# Nanobody mutations against an acyl-CoA thioesterase

The target is an acyl-CoA thioesterase from a Rhodospirillaceae bacterium.

Target sequence: MFRHKQLIRIMFADCDPARIMFYPRYFEWFDRACQDLFNAAGLDWTSIWAKHGMAGFPVVDASAKFLGPARMDETVELETWIDEWRGRTFVVKHVVRRDGVTLVEGQEIRVWALLDADAPKGARAGEIPEDVKALFDNGPLN

Starting nanobody, numbered sequentially along the chain: QVQLQESGGGLVQAGGSLRLSCAASGSISRLDDPGWYRQAPGKQREFVAISLETVNFYAGSVKGRFTISRDNAKNTVYLQMNSLEPEDTAVYYCNVGVKGRDYWGQGTQVTVSA

All structures and binding effects here are computed predictions, not laboratory measurements.

## Around the target's Glu84 and Arg88

Problem: The nanobody's Arg30, in CDR1, forms a salt bridge with target Glu84. Its Asp102, in CDR3, forms one with target Arg88 and lies against Glu127. What do Arg30Trp and Asp102Asn do?

Solution: The design ranks far lower than the start and has no reliable pose. Losing two salt bridges at once may be the cause.

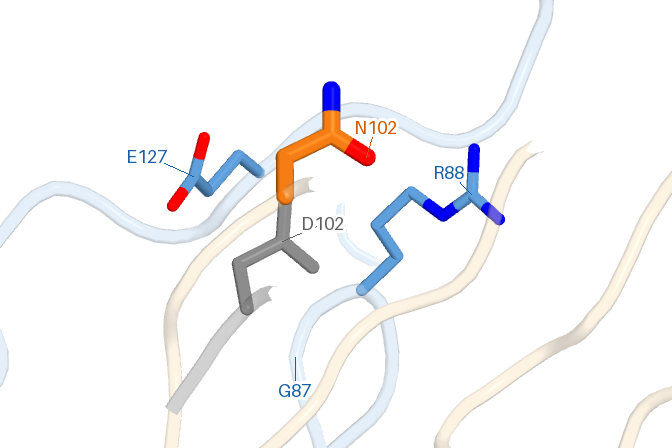
Asp102Asn beside target Gly87, Arg88 and Glu127, with the old side chain gray, the new one orange and target residues blue. In every panel, a dashed line is a polar contact in that particular model; the description keeps to bonds found in a majority of the models.

Problem: Arg30Lys alters the partner of target Glu84, and Ile50Leu alters a CDR2 residue resting on target Arg88. How does this pair compare with the start?

Solution: Computed binding goes down, and the placement is uncertain. Charge and hydrophobicity are preserved, so side-chain shape may matter at one or both sites.

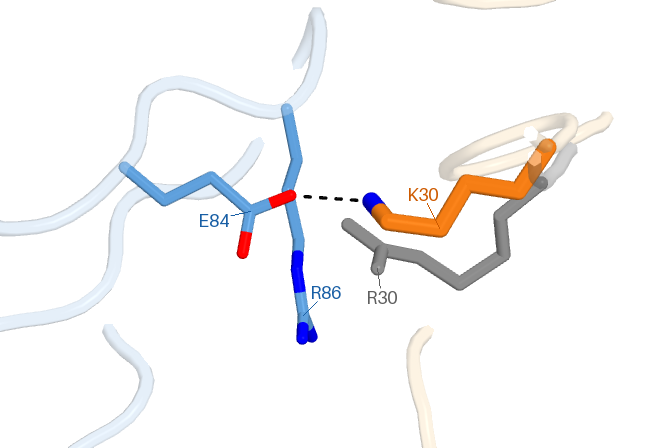
Arg30Lys with target Glu84 and Arg86.

## CDR3 and the target's Trp85 and Gly87

Problem: The backbone of Gly100 hydrogen-bonds to target Trp85 and Lys133, while Asp102 sits by target Arg88 and Glu127. What follows from Gly100Arg with Asp102Asn?

Solution: This design ranks far higher and becomes the current lead, carrying both mutations forward. Arg100 gives up the Trp85 hydrogen bond but packs against that residue and forms a salt bridge with target Asp137, keeping its backbone bond to the like-charged Lys133. Asn102 loses the Arg88 salt bridge but hydrogen-bonds to the target's Gly87 backbone. The nanobody's Trp104 gains a hydrogen bond to Glu127, and its Tyr37 packs against Arg88. The new salt bridge and the removal of a negative charge beside Glu127 may both help.

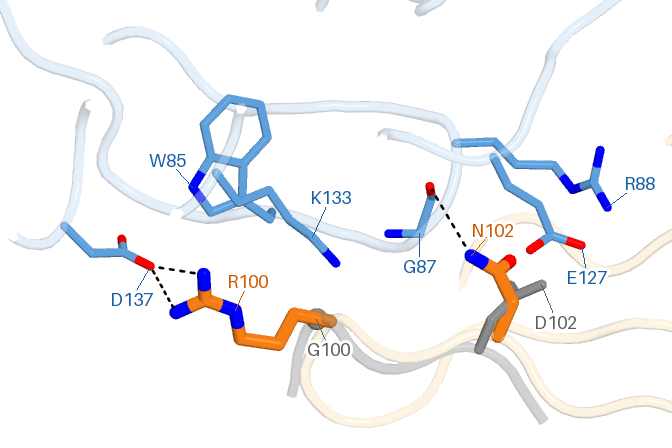
Gly100Arg and Asp102Asn among target Trp85, Gly87, Arg88, Glu127, Lys133 and Asp137.

Problem: Arg100 now reaches target Trp85 and Asp137, and Asn102 fits against target Gly87. What happens with Arg100Asn and Asn102His?

Solution: The nanobody is predicted to bind much more weakly than the current lead, with no dependable pose. Asparagine cannot make the Asp137 salt bridge, and a histidine ring may fit poorly by Gly87.

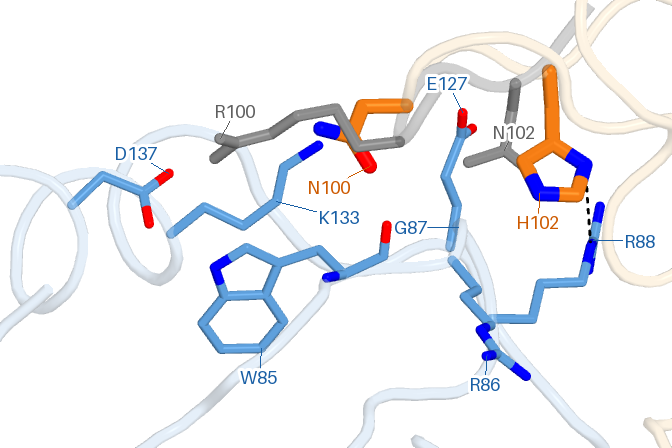
Arg100Asn and Asn102His near target Trp85, Gly87, Glu127 and Asp137.

## CDR1 and the target's stretch from Glu84 to Thr89

Problem: Arg30 pairs with target Glu84, while Asp32 lies near that same acid and leans on target Arg86. How do Arg30Ser and Asp32Ser fare?

Solution: Computed binding falls sharply, and no clear arrangement emerges. Serines remove two like-charge pairings, Arg30 with Arg86 and Asp32 with Glu84, but the lost salt bridge and packing probably count for more.

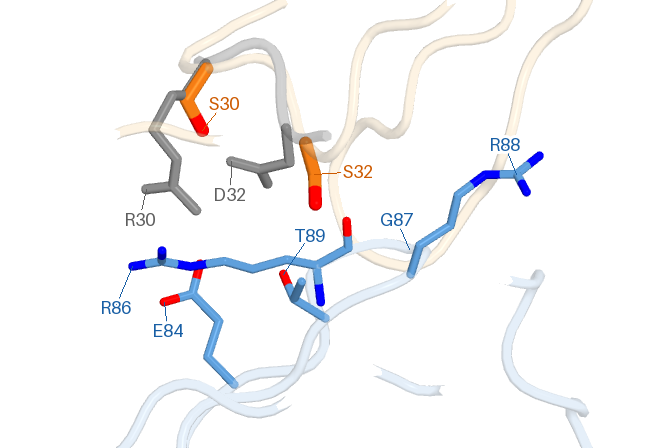
Arg30Ser and Asp32Ser overlaid on the earlier pose, near target Glu84 and Arg86.

Problem: Arg30 bridges to target Glu84. Glu53, in CDR2, bridges to target Arg86 and touches Ile109. What is the effect of Arg30Asp with Glu53Asp?

Solution: The design ranks far below the current lead, its position unresolved. Asp30 would put acid against acid, and the shorter Asp53 may not reach Arg86.

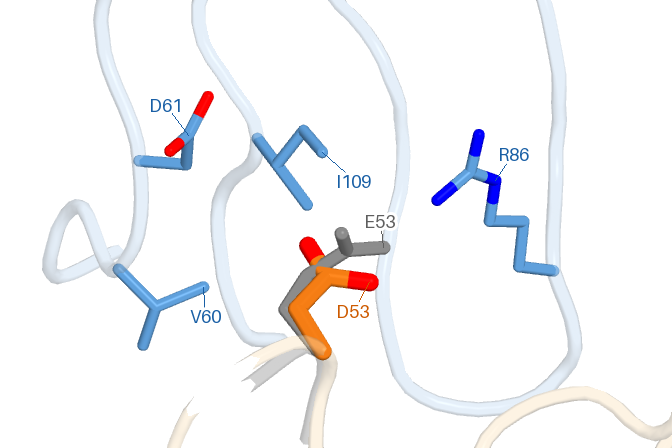
Glu53Asp overlaid on the earlier pose, with target Val60, Asp61, Arg86 and Ile109.

Problem: Asp32 rests on target Arg86. Asp33 hydrogen-bonds to the backbone of target Arg88 and Thr89, and to the Thr89 side chain. What about Asp32Ser with Asp33Glu?

Solution: Much weaker binding is predicted, without a trustworthy pose. Serine offers Arg86 less surface, and glutamate's extra carbon may change how CDR1 sits against the target backbone.

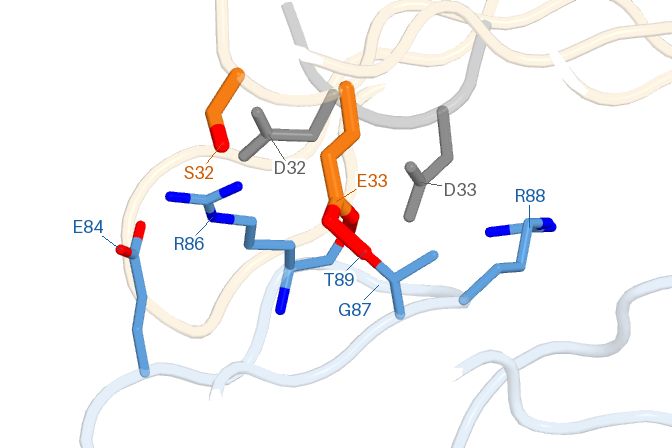
Asp32Ser and Asp33Glu beside target Glu84, Arg86, Arg88 and Thr89.

Problem: Arg30Lys and Asp33Glu keep the charges facing target Glu84 and the Arg88–Thr89 backbone. Where does this design land?

Solution: It ranks far lower, and its docking is uncertain. As with the earlier Lys30 design, keeping the charges is not enough, which suggests that reach and geometry matter.

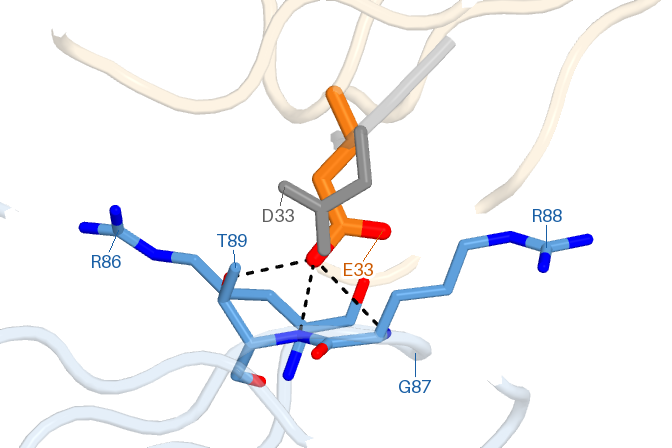
Asp33Glu with target Arg86, Gly87, Arg88 and Thr89.

## Where CDR1 and CDR3 meet the target's Arg86–Arg88 loop

Problem: Asp33 holds target Arg88 and Thr89, and Asn102 bonds to the target's Gly87 backbone. What do Asp33Glu and Asn102Arg change?

Solution: Computed binding drops steeply, and the nanobody shifts. Glu33 keeps the hydrogen bonds, but Arg102 leaves Gly87 and Glu127 and only grazes target Arg86. The nanobody's Asp32 gains a salt bridge to Arg86, and its Phe57 meets target Arg124. However, Asn95 loses its bond to Arg88, Tyr37 its packing there, and Arg100 its packing on Trp85. A long, positive side chain may be hard to fit beside the target's two arginines, though Glu33 could also drive the shift.

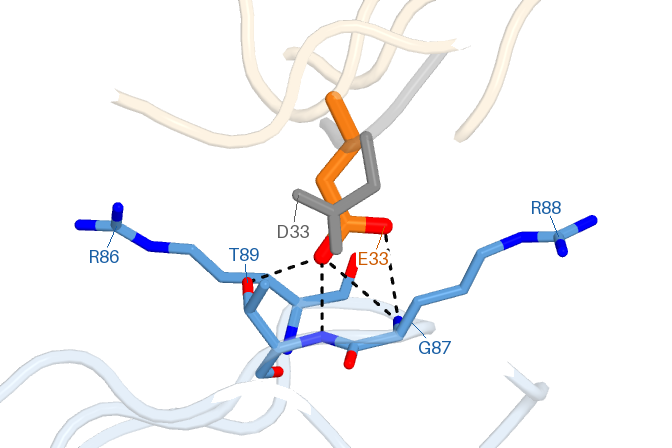
Asp33Glu facing target Arg86, Gly87, Arg88 and Thr89.

Problem: The same two sites, facing target Thr89 and Gly87, now receive Asp33Glu and Asn102Gly. What results?

Solution: The design ranks far lower, with no settled pose. Glycine has no side chain to bond to Gly87. Yet every design containing Glu33 has fallen, so that mutation remains suspect too.

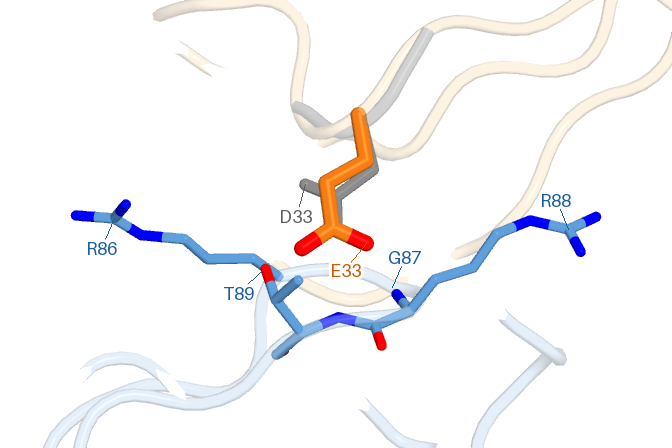
Asp33Glu overlaid on the earlier pose, by target Arg86, Gly87, Arg88 and Thr89.

Problem: Asp32 touches target Arg86, and Arg100 spans target Trp85 and Asp137. How does Asp32Gly with Arg100Ser compare?

Solution: Predicted binding is far weaker, and the complex is poorly defined. Both replacements are small and neutral, so they probably surrender packing along with the Asp137 salt bridge.

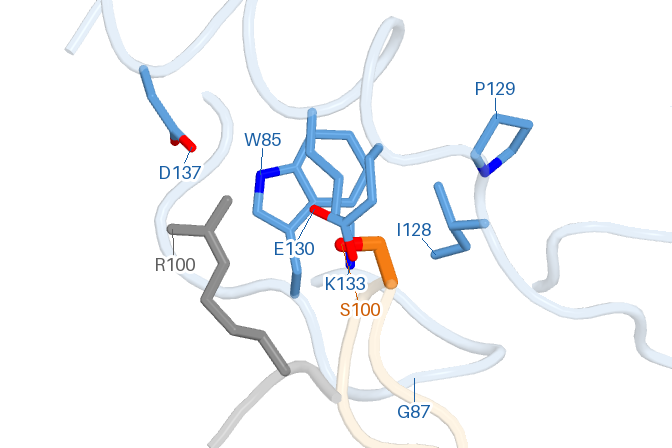
Arg100Ser overlaid on the earlier pose, near target Trp85, Lys133 and Asp137.

Problem: In CDR3, Asn95 hydrogen-bonds to target Arg88, and Asn102 lies on target Gly87 and Glu127. What do Asn95Asp and Asn102Glu bring?

Solution: Computed binding goes far down, and the pose is in doubt. Acids might seem to suit Arg88, but Glu102 returns a negative charge to the vicinity of Glu127, and Asp95 may be costly to bury.

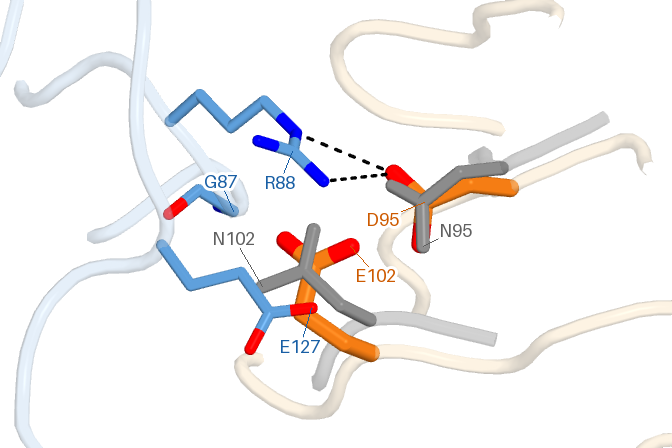
Asn95Asp and Asn102Glu with target Gly87, Arg88 and Glu127.

## Contacts across the three CDRs

Problem: Asp32 leans on target Arg86, while Tyr58 in CDR2 only brushes target Pro120. What comes of Asp32Gly and Tyr58Asn?

Solution: The design ranks far lower and cannot be placed reliably. Tyr58 makes little contact, so the loss of Asp32 is a plausible cause, although an effect on the shape of CDR2 is also possible.

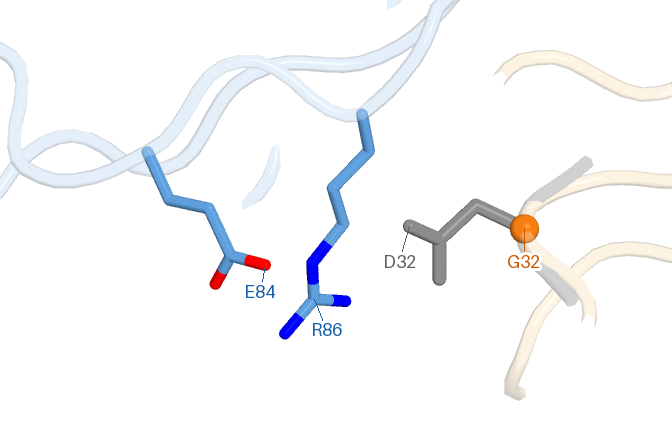
Asp32Gly overlaid on the earlier pose, beside target Glu84 and Arg86.

Problem: Arg30 and Arg100 form salt bridges with target Glu84 and Asp137, respectively. How do Arg30His and Arg100Tyr perform?

Solution: The nanobody is predicted to bind far more weakly, and its orientation is unclear. Tyrosine is neutral and histidine mostly so, making them likely poor substitutes opposite these acids.

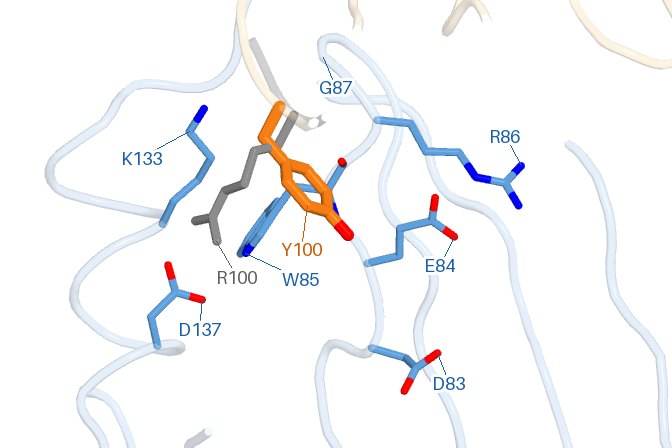
Arg100Tyr overlaid on the earlier pose, near target Trp85, Lys133 and Asp137.

Problem: Phe57 in CDR2 makes no consistent contact with the target, and Asn95 hydrogen-bonds to target Arg88. What happens with Phe57Trp and Asn95Ser?

Solution: Computed binding goes up, and this becomes the current lead, with both mutations kept. Trp57 packs against target Val111, Lys121 and Arg124, while Ser95 preserves the Arg88 bond. Elsewhere on the nanobody, Thr54 bonds to the target's Val60 backbone, Ile50 packs against Arg88 and Asp33 against Arg86, though Leu52 loses contact with Thr89. The larger ring probably reaches surface that phenylalanine missed, but serine's share cannot be separated.

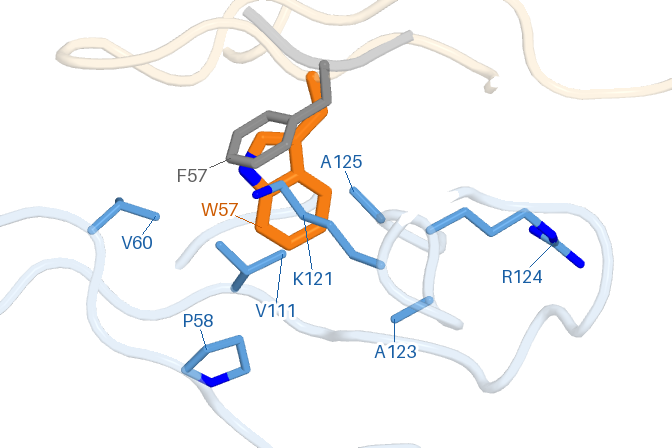
Phe57Trp among target Pro58, Val60, Val111, Lys121 and Arg124.

Problem: Tyr58 still just skims target Pro120, and Ser95 bonds to target Arg88. What is the effect of Tyr58Ile with Ser95Gly?

Solution: It ranks lower than the current lead. Ile58 is as marginal a contact as tyrosine was. Gly95 loses the hydrogen bond, and the nanobody's Tyr37 no longer packs against Arg88, so a looser hold on that arginine is the likely reason.

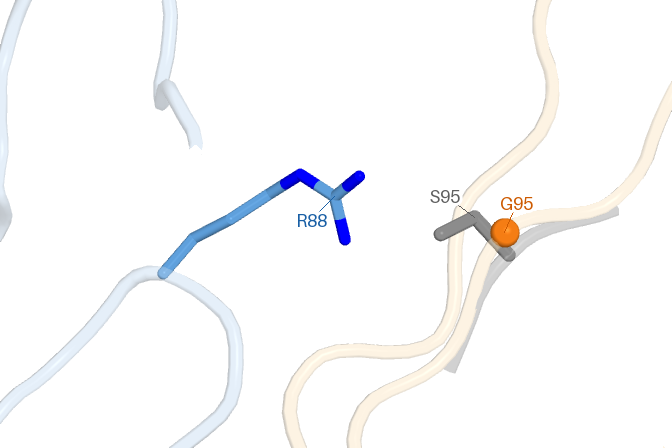
Ser95Gly beside target Arg88.

## The resulting nanobody and its interface

The best design carries Phe57Trp, Asn95Ser, Gly100Arg and Asp102Asn. It ranks far higher than the start, and its interface is predicted with confidence.

Final sequence: QVQLQESGGGLVQAGGSLRLSCAASGSISRLDDPGWYRQAPGKQREFVAISLETVNWYAGSVKGRFTISRDNAKNTVYLQMNSLEPEDTAVYYCSVGVKRRNYWGQGTQVTVSA

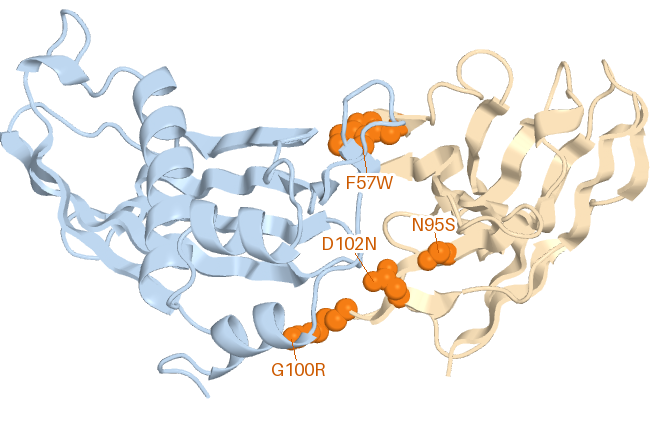
The final complex, with the target pale blue, the nanobody pale orange and side chains that differ from the start as orange spheres.

Because mutations came in pairs, preferences at single positions are inferences. The predictions favor surrounding the target's Arg86–Thr89 stretch. The nanobody's Asp33 bonds to its backbone, Asp32 and Glu53 attend to Arg86, and Tyr37, Ile50, Ser95 and Asn102 enclose Arg88. A small polar side chain suits position 95, and a neutral amide suits position 102, beside target Gly87 and Glu127.

On either side, the predictions favor arginines at nanobody positions 30 and 100, paired with target Glu84 and Asp137. They also favor a large aromatic at 57, against target Val111, Lys121 and Arg124.

They disfavor replacing either arginine, even with lysine at 30, as well as shrinking Asp32, lengthening Asp33, or putting an acid or glycine at 95. At 102, charged, bulky or absent side chains all appear in lower-ranking designs and are best avoided.